Designing a nanobody against an Actinomycetospora polyketide cyclase family protein

Target sequence: MTADLAGPGQPHPAGWRAHTHVHRFTVAAPRERVWAWLCDPATFTDTQVGPFRVEFLGGGFETGVLTTHHGPLLHLPGVLGEIRDGEYRDLQYLYGAFAVSFRLLRPTRLQFRLNDAADAPAGTAVELQIDAHVRPVFLRPWELAQRLFWRRFETWARRSVEVSRQPT

Starting nanobody sequence: EVQLAESGGGLVEPGGSLRLSCAASGRTSNILVLGWGRQAPGKQRELVATIHRGGYTMYVDSVKGRFTISRDNAKNTVYLQMNSLKPEDTAVYYCNALELKERGRLEWSWGQGTQVTVSS

The two are predicted to dock like this:
């Protein structure tokens, strides 16, 4: 057994870069409600940011469940790792996961952390981190794509949670 | 702790077949994913195929349609049936496992490897 593989056993390709993107935002809703929404399989299987969809291949949200994200030029199989109820969820992508092209961009991990918002009683601070191996030429496009995608995600989260429109 | 033992490698002519086996022992109830990787001379190690404990499989493009991964849960053994072998498949093949550790931590383990050589 070798301990020199990057991430959760994925080979780090020579000449590629390890990239990390962190996005932070606040939701005007209690942490329990944001957590329930974030961890509900129905949240991601019905509509999220079309035309993408997520499947939980084990029937629920718990450690060890296989997940997949499907979409045009996107296949992100992963396994749910550590879950600390109301606080933290880890998703480790499996080898073969890619966005755009396997030869350009290989996401490796997506983590969510929730805390009570310091400046907003009954609010939730959300922090997410997405890691990837990226061809150097694609670093800037990937970073821009992450900024844009997660801005849309936070709008969607607020609409879903602050107005009680999704899911019960 | 999980221990992995590979077998089944060897020399085969182009177009031939081999079946690799990997026996997992130790705390095998915590294995979520079993699979195979390979490392050719002068190249980095790549994953080849994986199988989740629920049966979901995934393959790299270069082996789709030629290789089949399967597992025998009773024996905690994963197999790689390799058909239509090409010289490009020459590599050391490693078994791997994704293990669930304490507090939900996930960790990959790799075996010692078995040589597969495809040559006339």
């Amino acid at each position: 057994m070798t301990a020199d593989l990057a991430g959760p056993g994925q080979p780090h390709p020579a000449g590629w870069r390890a990239h990390t993107h962190v996005h932070r935002f606040t939701v005007a809703a209690p942490r329990e409600r944001v957590w329930a929404w974030l961890c509900d399989p129905a949240t991601f299987t019905d509509t999220q940011v079309g035309p993408f969809r997520v499947e939980f291949l084990g029937g629920g949200f718990e450690t060890g469940v296989l997940t997949t994200h499907h979409g045009p030029l996107l296949h992100l199989p992963g396994v749910l790792g550590e879950i600390r109820d109301g606080e933290y969820r880890d998703l480790q992508y499996l080898y073969g996961a890619f966005a755009v092209s396997f030869r350009l961009l290989r996401p490796t991990r997506l983590q969510f952390r929730l805390n009570d918002a310091a400046d907003a009683p009954a609010g939730t601070a959300v922090e997410l981190q997405i890691d990837a191996h990226v061809r150097p030429v694609f670093l800037r496009p990937w970073e821009l794509a992450q900024r844009l995608f997660w801005r849309r995600f936070e709008t969607w989260a607020r609409r879903s949670v602050e107005v009680s429109r999704q899911p019960t | 702790e999980v221990q992995l033992a590979e077998s089944g490698g060897g020399l085969v002519e182009p177009g031939g077949s081999l079946r690799l086996s990997c026996a997992a022992s130790g705390r095998t109830s915590n294995i979520l994913v079993l699979g195979w990787g390979r490392q050719a001379p002068g190249k980095q190690r790549e994953l080849v195929a994986t199988i989740h404990r629920g049966g979901y499989t995934m393959y790299v493009d270069s082996v789709k349609g030629r290789f089949t991964i399967s597992r025998d849960n009773a024996k905690n053994t994963v197999y790689l049936q390799m058909n239509s072998l090409k010289p490009e498949d020459t590599a050391v093949y490693y078994c791997n496992a994704l293990e669930l550790k304490e507090r939900g931590r996930l960790e990959w383990s790799w075996g010692q490897g078995t040589q597969v050589t495809v040559s006339s």

The target was a polyketide cyclase/dehydrase/lipid transport protein from Actinomycetospora, and the site lay across several strands and nearby loops. The nanobody's CDR2 met target Leu57, Gly64, Leu66 and Pro77. Its CDR3 reached target Thr63, the stretch from Val79 to Glu82, Gln92, and Pro8 and Gly9 near the N-terminus, while its framework covered target Tyr95. Residues are numbered sequentially along each chain, not by an antibody scheme.

All structures and binding changes here were computed, not measured. Each variant carried several nanobody replacements and was compared with the working design, the best one up to that point.

The predicted consequence of L32I+H52Q+Y56E was weakened binding. Nanobody Leu32 had rested on target Gly64, His52 had hydrogen-bonded to the Gly64 backbone and packed on Leu66, and Tyr56 had covered Leu57 and Leu66. The variant could not be placed reliably, so its new contacts were unknown. Exchanging two rings for flexible polar chains probably suited these target leucines poorly. The starting design was kept.

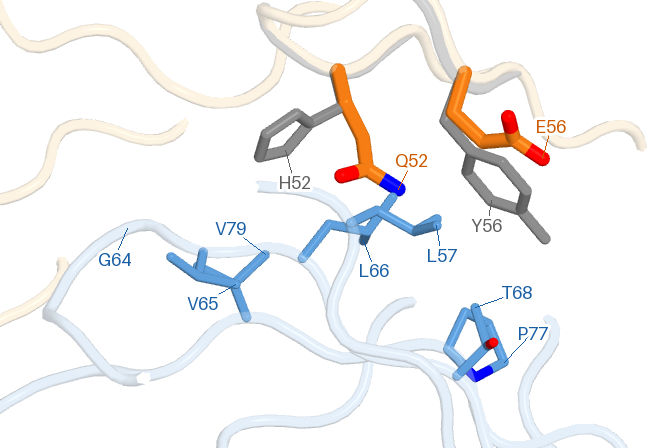
Y56E and H52Q overlaid on the earlier pose near target Leu57, Gly64 and Leu66, with old side chains gray, new ones orange and target residues blue. In every panel, a dashed line is a polar contact in that particular model; some don't hold up in repeat predictions, and the text doesn't count them.

It seemed from the prediction that the M58I+L98I+L100V variant bound more strongly than the working design. Nanobody Ile58 kept the contact with target Pro77, and Val100 kept that with Thr63, while position 98 went from packing on Val79 to grazing Leu94. Elsewhere, nanobody Arg45 gained packing on target Pro11, and Trp108 traded its hydrogen bond to the Pro8 backbone for one to Gln92. The stiffer, beta-branched side chains may have settled the interface differently, though none could be credited alone. This variant became the working design.

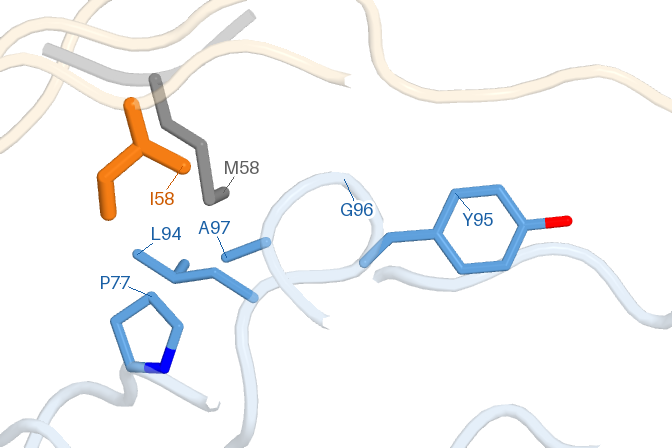
M58I beside target Pro77, Leu94 and Tyr95.

For V100R+L106D, the short version was that binding was predicted to be far worse. Nanobody Val100 had touched target Thr63, and Leu106 had lain across Val79, Gly81 and Gln92. No dependable pose emerged. Burying a charge costs it its surrounding water, and aspartate in particular seemed a poor match for this largely nonpolar patch. Both replacements were dropped.

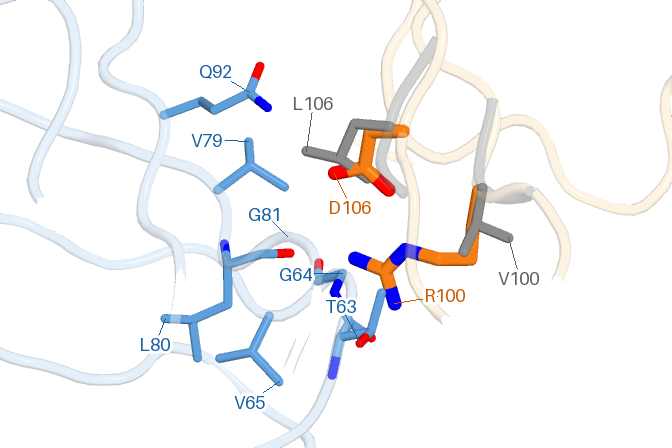
L106D and V100R overlaid on the earlier pose near target Thr63, Val79, Gly81 and Gln92.

The nanobody with G104Y+R105Y was a much weaker predicted binder than the working design. Its Gly104 had formed a backbone-to-backbone hydrogen bond with target Glu82, which Arg105 only brushed. The variant's placement was uncertain. Glycine allows close approach and unusual backbone angles, so a large ring may have disturbed that bond. The variant was set aside.

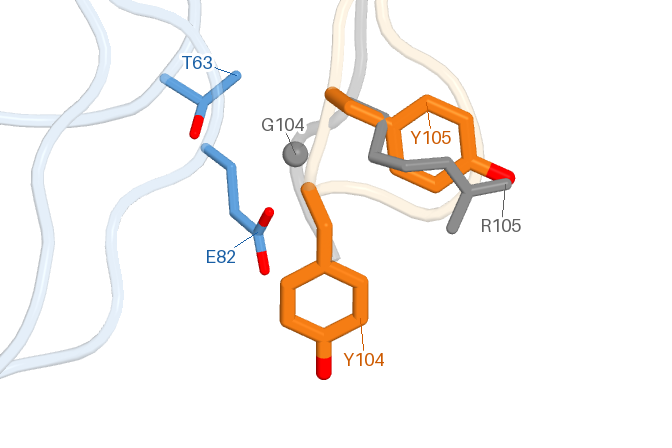
G104Y and R105Y near target Thr63 and Glu82.

Predicted binding after T50D+R103V+G104S deteriorated sharply. Nanobody Thr50 had lightly touched target Leu94, and Arg103 had skimmed Glu82 and Ile83. The new contacts could not be established. Even serine may have been too much at position 104, but placing an acid near a target leucine and removing a positive charge near Glu82 were also plausible causes. The working design stood.

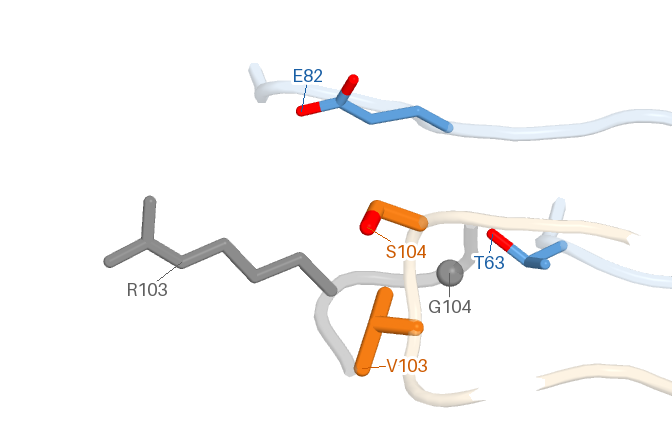
G104S and R103V near target Thr63 and Glu82.

With H52Y+G104P in place, the prediction left the working design as much the better binder, and it was retained. The replacements struck both nanobody His52, bonded to the target Gly64 backbone, and Gly104, bonded to the Glu82 backbone, and the variant found no convincing pose. Tyrosine cannot put a donor where histidine does, while proline has no backbone NH and restricts the loop. Either could have undone an anchor.

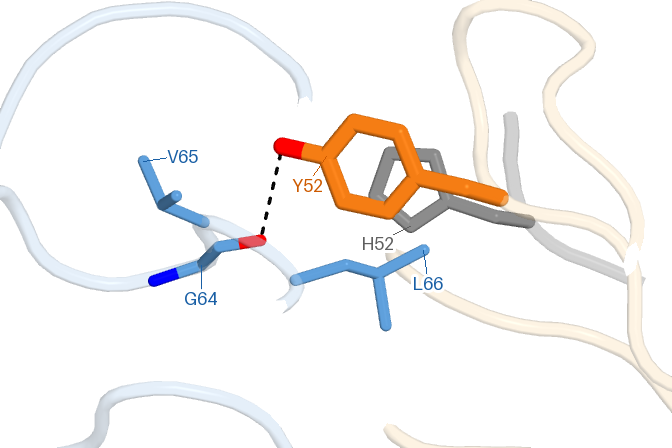
H52Y beside target Gly64, Val65 and Leu66.

The computed consequence of V100T+E107D was strengthened binding. Nanobody Thr100 only grazed target Thr63, where valine had packed, and position 107 had no lasting target contact with either acid. The pose shifted, however. Nanobody Arg45 gained a backbone hydrogen bond with target Arg106, Ile58 reached Leu57, and Tyr56 left Leu66 and picked up Gly58. The replaced residues' own contacts did not explain the gain, which may have come from this repositioning. Both replacements were carried forward.

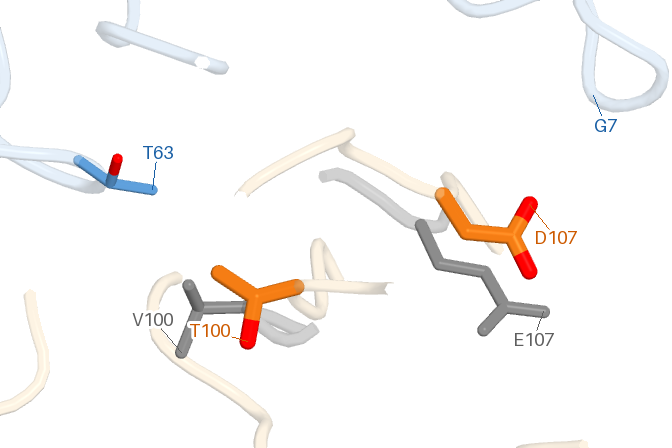
V100T and E107D with target Gly7 and Thr63.

The Y56K+I58L+L106G variant seemed, as modelled, to bind far less strongly than the working design. Nanobody Tyr56 had covered target Leu57 and Gly58, Ile58 had sat among Leu57, Leu66, Thr68 and Pro77, and Leu106 had occupied the Val79 patch. No trustworthy pose was obtained. Losing the ring and the CDR3 leucine probably stripped packing from two regions at once, obscuring any effect of the milder I58L. None was kept.

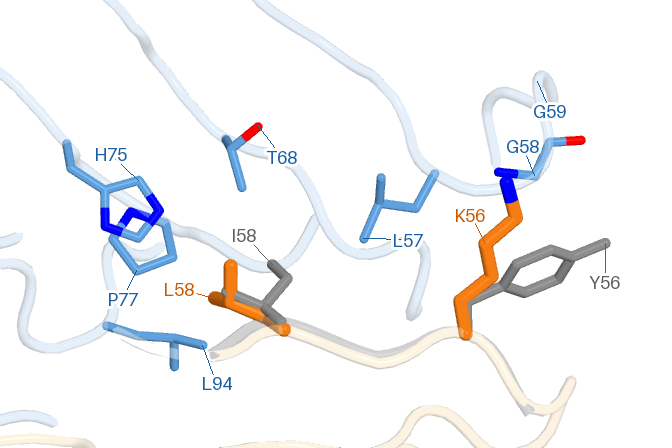
I58L and Y56K overlaid on the earlier pose near target Leu57, Gly58, Thr68 and Pro77.

For L32G+L106D, the forecast in brief was much worse binding. Nanobody Leu32, by then resting on target Thr63, lost its side chain, and aspartate again replaced the leucine over Val79, Gly81 and Gln92. The binding arrangement was unresolved. That L106D fared badly with a different partner added to the suspicion that its patch disfavored charge. The variant was discarded.

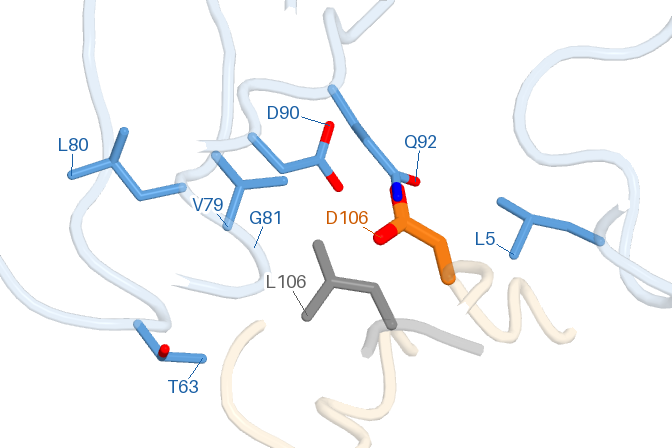
L106D overlaid on the earlier pose near target Val79, Gly81 and Gln92.

The nanobody with R53I+G54K+K101Q was a stronger predicted binder than the working design. None of the three original residues had held a steady target contact, and Ile53 and Gln101 made none either. Lys54, however, formed a salt bridge with target Glu62, while nanobody Leu47 lost its packing on target Tyr95. A long, positive side chain reaching a nearby acid was the likeliest source of the gain, although it was never tested alone. All three entered the working design.

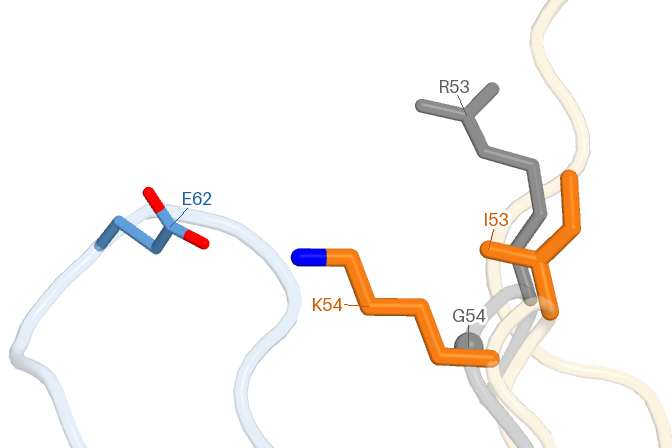
G54K and R53I with target Glu62.

Computed binding after T57A+L106G deteriorated greatly. Nanobody Thr57 had made only glancing contact with target Leu57, whereas Leu106 had packed on Val79, Gly81 and Gln92. The variant had no well-defined pose. Since the threonine contributed so little contact, the missing leucine side chain was the more probable cause. The working design was unchanged.

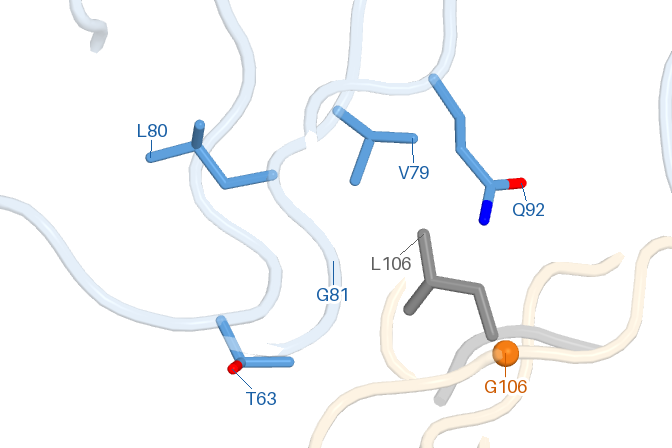
L106G overlaid on the earlier pose near target Val79, Gly81 and Gln92.

Had Y56G+Y59S+L106F gone ahead, the working design would have been the better predicted binder by a wide margin, so it stayed. The variant removed the nanobody ring over target Leu57 and Gly58, shortened Tyr59, which had just reached target His75, and enlarged Leu106. Its position on the target remained unclear. Phenylalanine is hydrophobic but may have been the wrong shape for the Val79 patch, although losing Tyr56 could equally have explained the result.

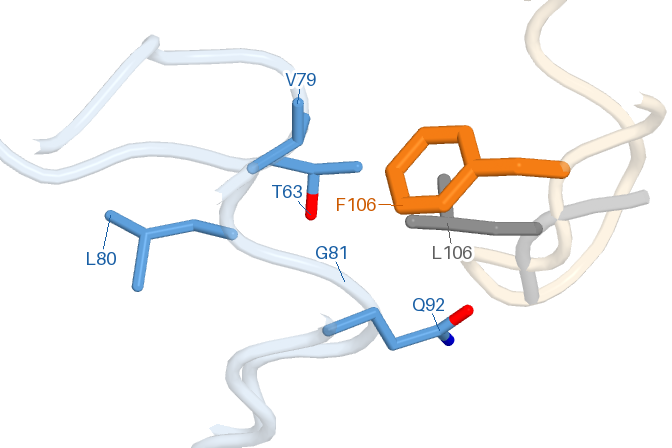
L106F near target Val79, Gly81 and Gln92.

The expected consequence of R103N+R105Y+L106K was greatly weakened binding. Nanobody Arg103 by this stage packed against target Glu82 and formed a salt bridge with it, despite the like charge of target Arg84 nearby, while Arg105 still only brushed Glu82. No reliable pose resulted. Asparagine could not supply that salt bridge, and lysine brought charge to the Val79 patch, so either might have been costly. The replacements were not adopted.

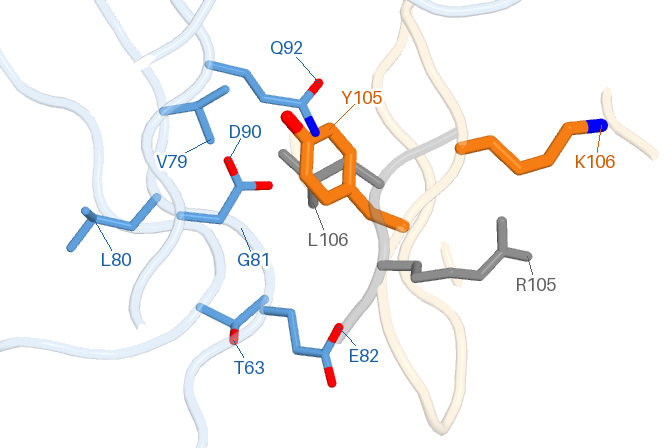
R105Y and L106K overlaid on the earlier pose near target Val79, Glu82 and Gln92.

It seemed from the model that the T50M+W108Q variant bound much less strongly than the working design. Nanobody Met50 packed on target Leu94, as Thr50 by then did. Trp108 had packed on target Pro8, Gly9, Gln10 and Leu94 and hydrogen-bonded to Gln92, but Gln108 merely skimmed Thr2, Gly9 and Leu94. Nanobody Arg45 also lost its packing on target Pro11, and Arg103 its packing on Glu82. The contacts pointed to loss of the broad indole ring as the main cause. The variant was rejected.

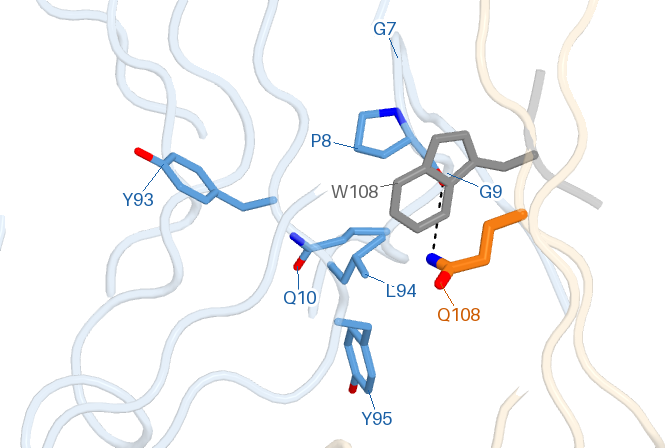
W108Q among target Pro8, Gly9, Gln10 and Leu94.

For I98L+W108F, the short version was far worse predicted binding. Nanobody Leu98 regained packing on target Val79. Phe108 still covered target Pro8, Gly9 and Leu94, but lost the Gln10 contact and the Gln92 hydrogen bond, having a smaller ring and no NH. Elsewhere, nanobody Leu32, Ile58 and Trp110 gained packing, while Arg45 lost it on target Pro11, and Leu47 and Thr50 on Leu94. An aromatic ring alone was apparently not enough at 108, though I98L may have shared the blame. Neither was retained.

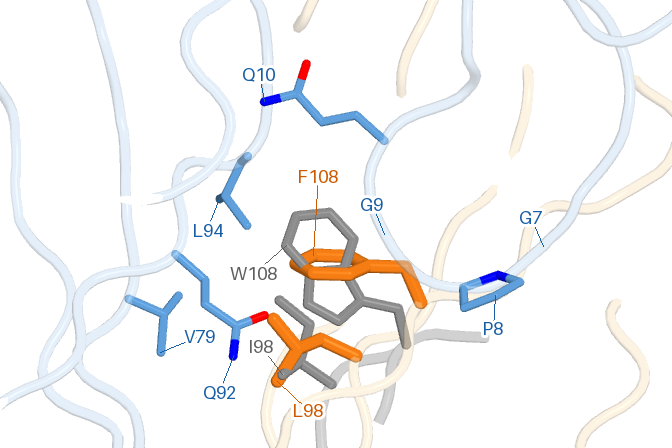
W108F and I98L near target Pro8, Val79, Gln92 and Leu94.

The best design overall carried R53I+G54K+M58I+L98I+L100T+K101Q+E107D relative to the start. It was predicted to bind far better than the starting nanobody, with moderate confidence in its interface.

Final nanobody sequence: EVQLAESGGGLVEPGGSLRLSCAASGRTSNILVLGWGRQAPGKQRELVATIHIKGYTIYVDSVKGRFTISRDNAKNTVYLQMNSLKPEDTAVYYCNAIETQERGRLDWSWGQGTQVTVSS

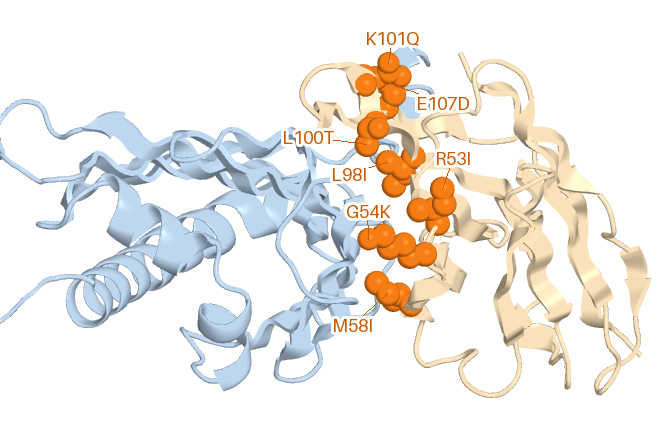
The whole final complex, with the target pale blue, the nanobody pale orange and side chains that differ from the start as orange spheres.

The predictions favored a CDR3 with tryptophan at 108, spanning the target's Pro8 loop and Leu94 and bonding to Gln92, leucine at 106 over target Val79 and Gly81, and glycine at 104 against the Glu82 backbone. In CDR2 they favored histidine at 52 by target Gly64, with tyrosine at 56 and isoleucine at 58 covering the hydrophobic surface of Leu57, Leu66 and Pro77. Positive side chains at 54 and 103 suited target Glu62 and Glu82, and framework Arg45 and Leu47 added packing and backbone hydrogen bonds around target Tyr95 and Arg106.

The changes to avoid, on these predictions, were charge or a different size at 106, anything beyond glycine at 104, a smaller side chain at 108, and loss of His52 or the Tyr56 ring. Because replacements always came in groups, these preferences remained inferences from recurring patterns.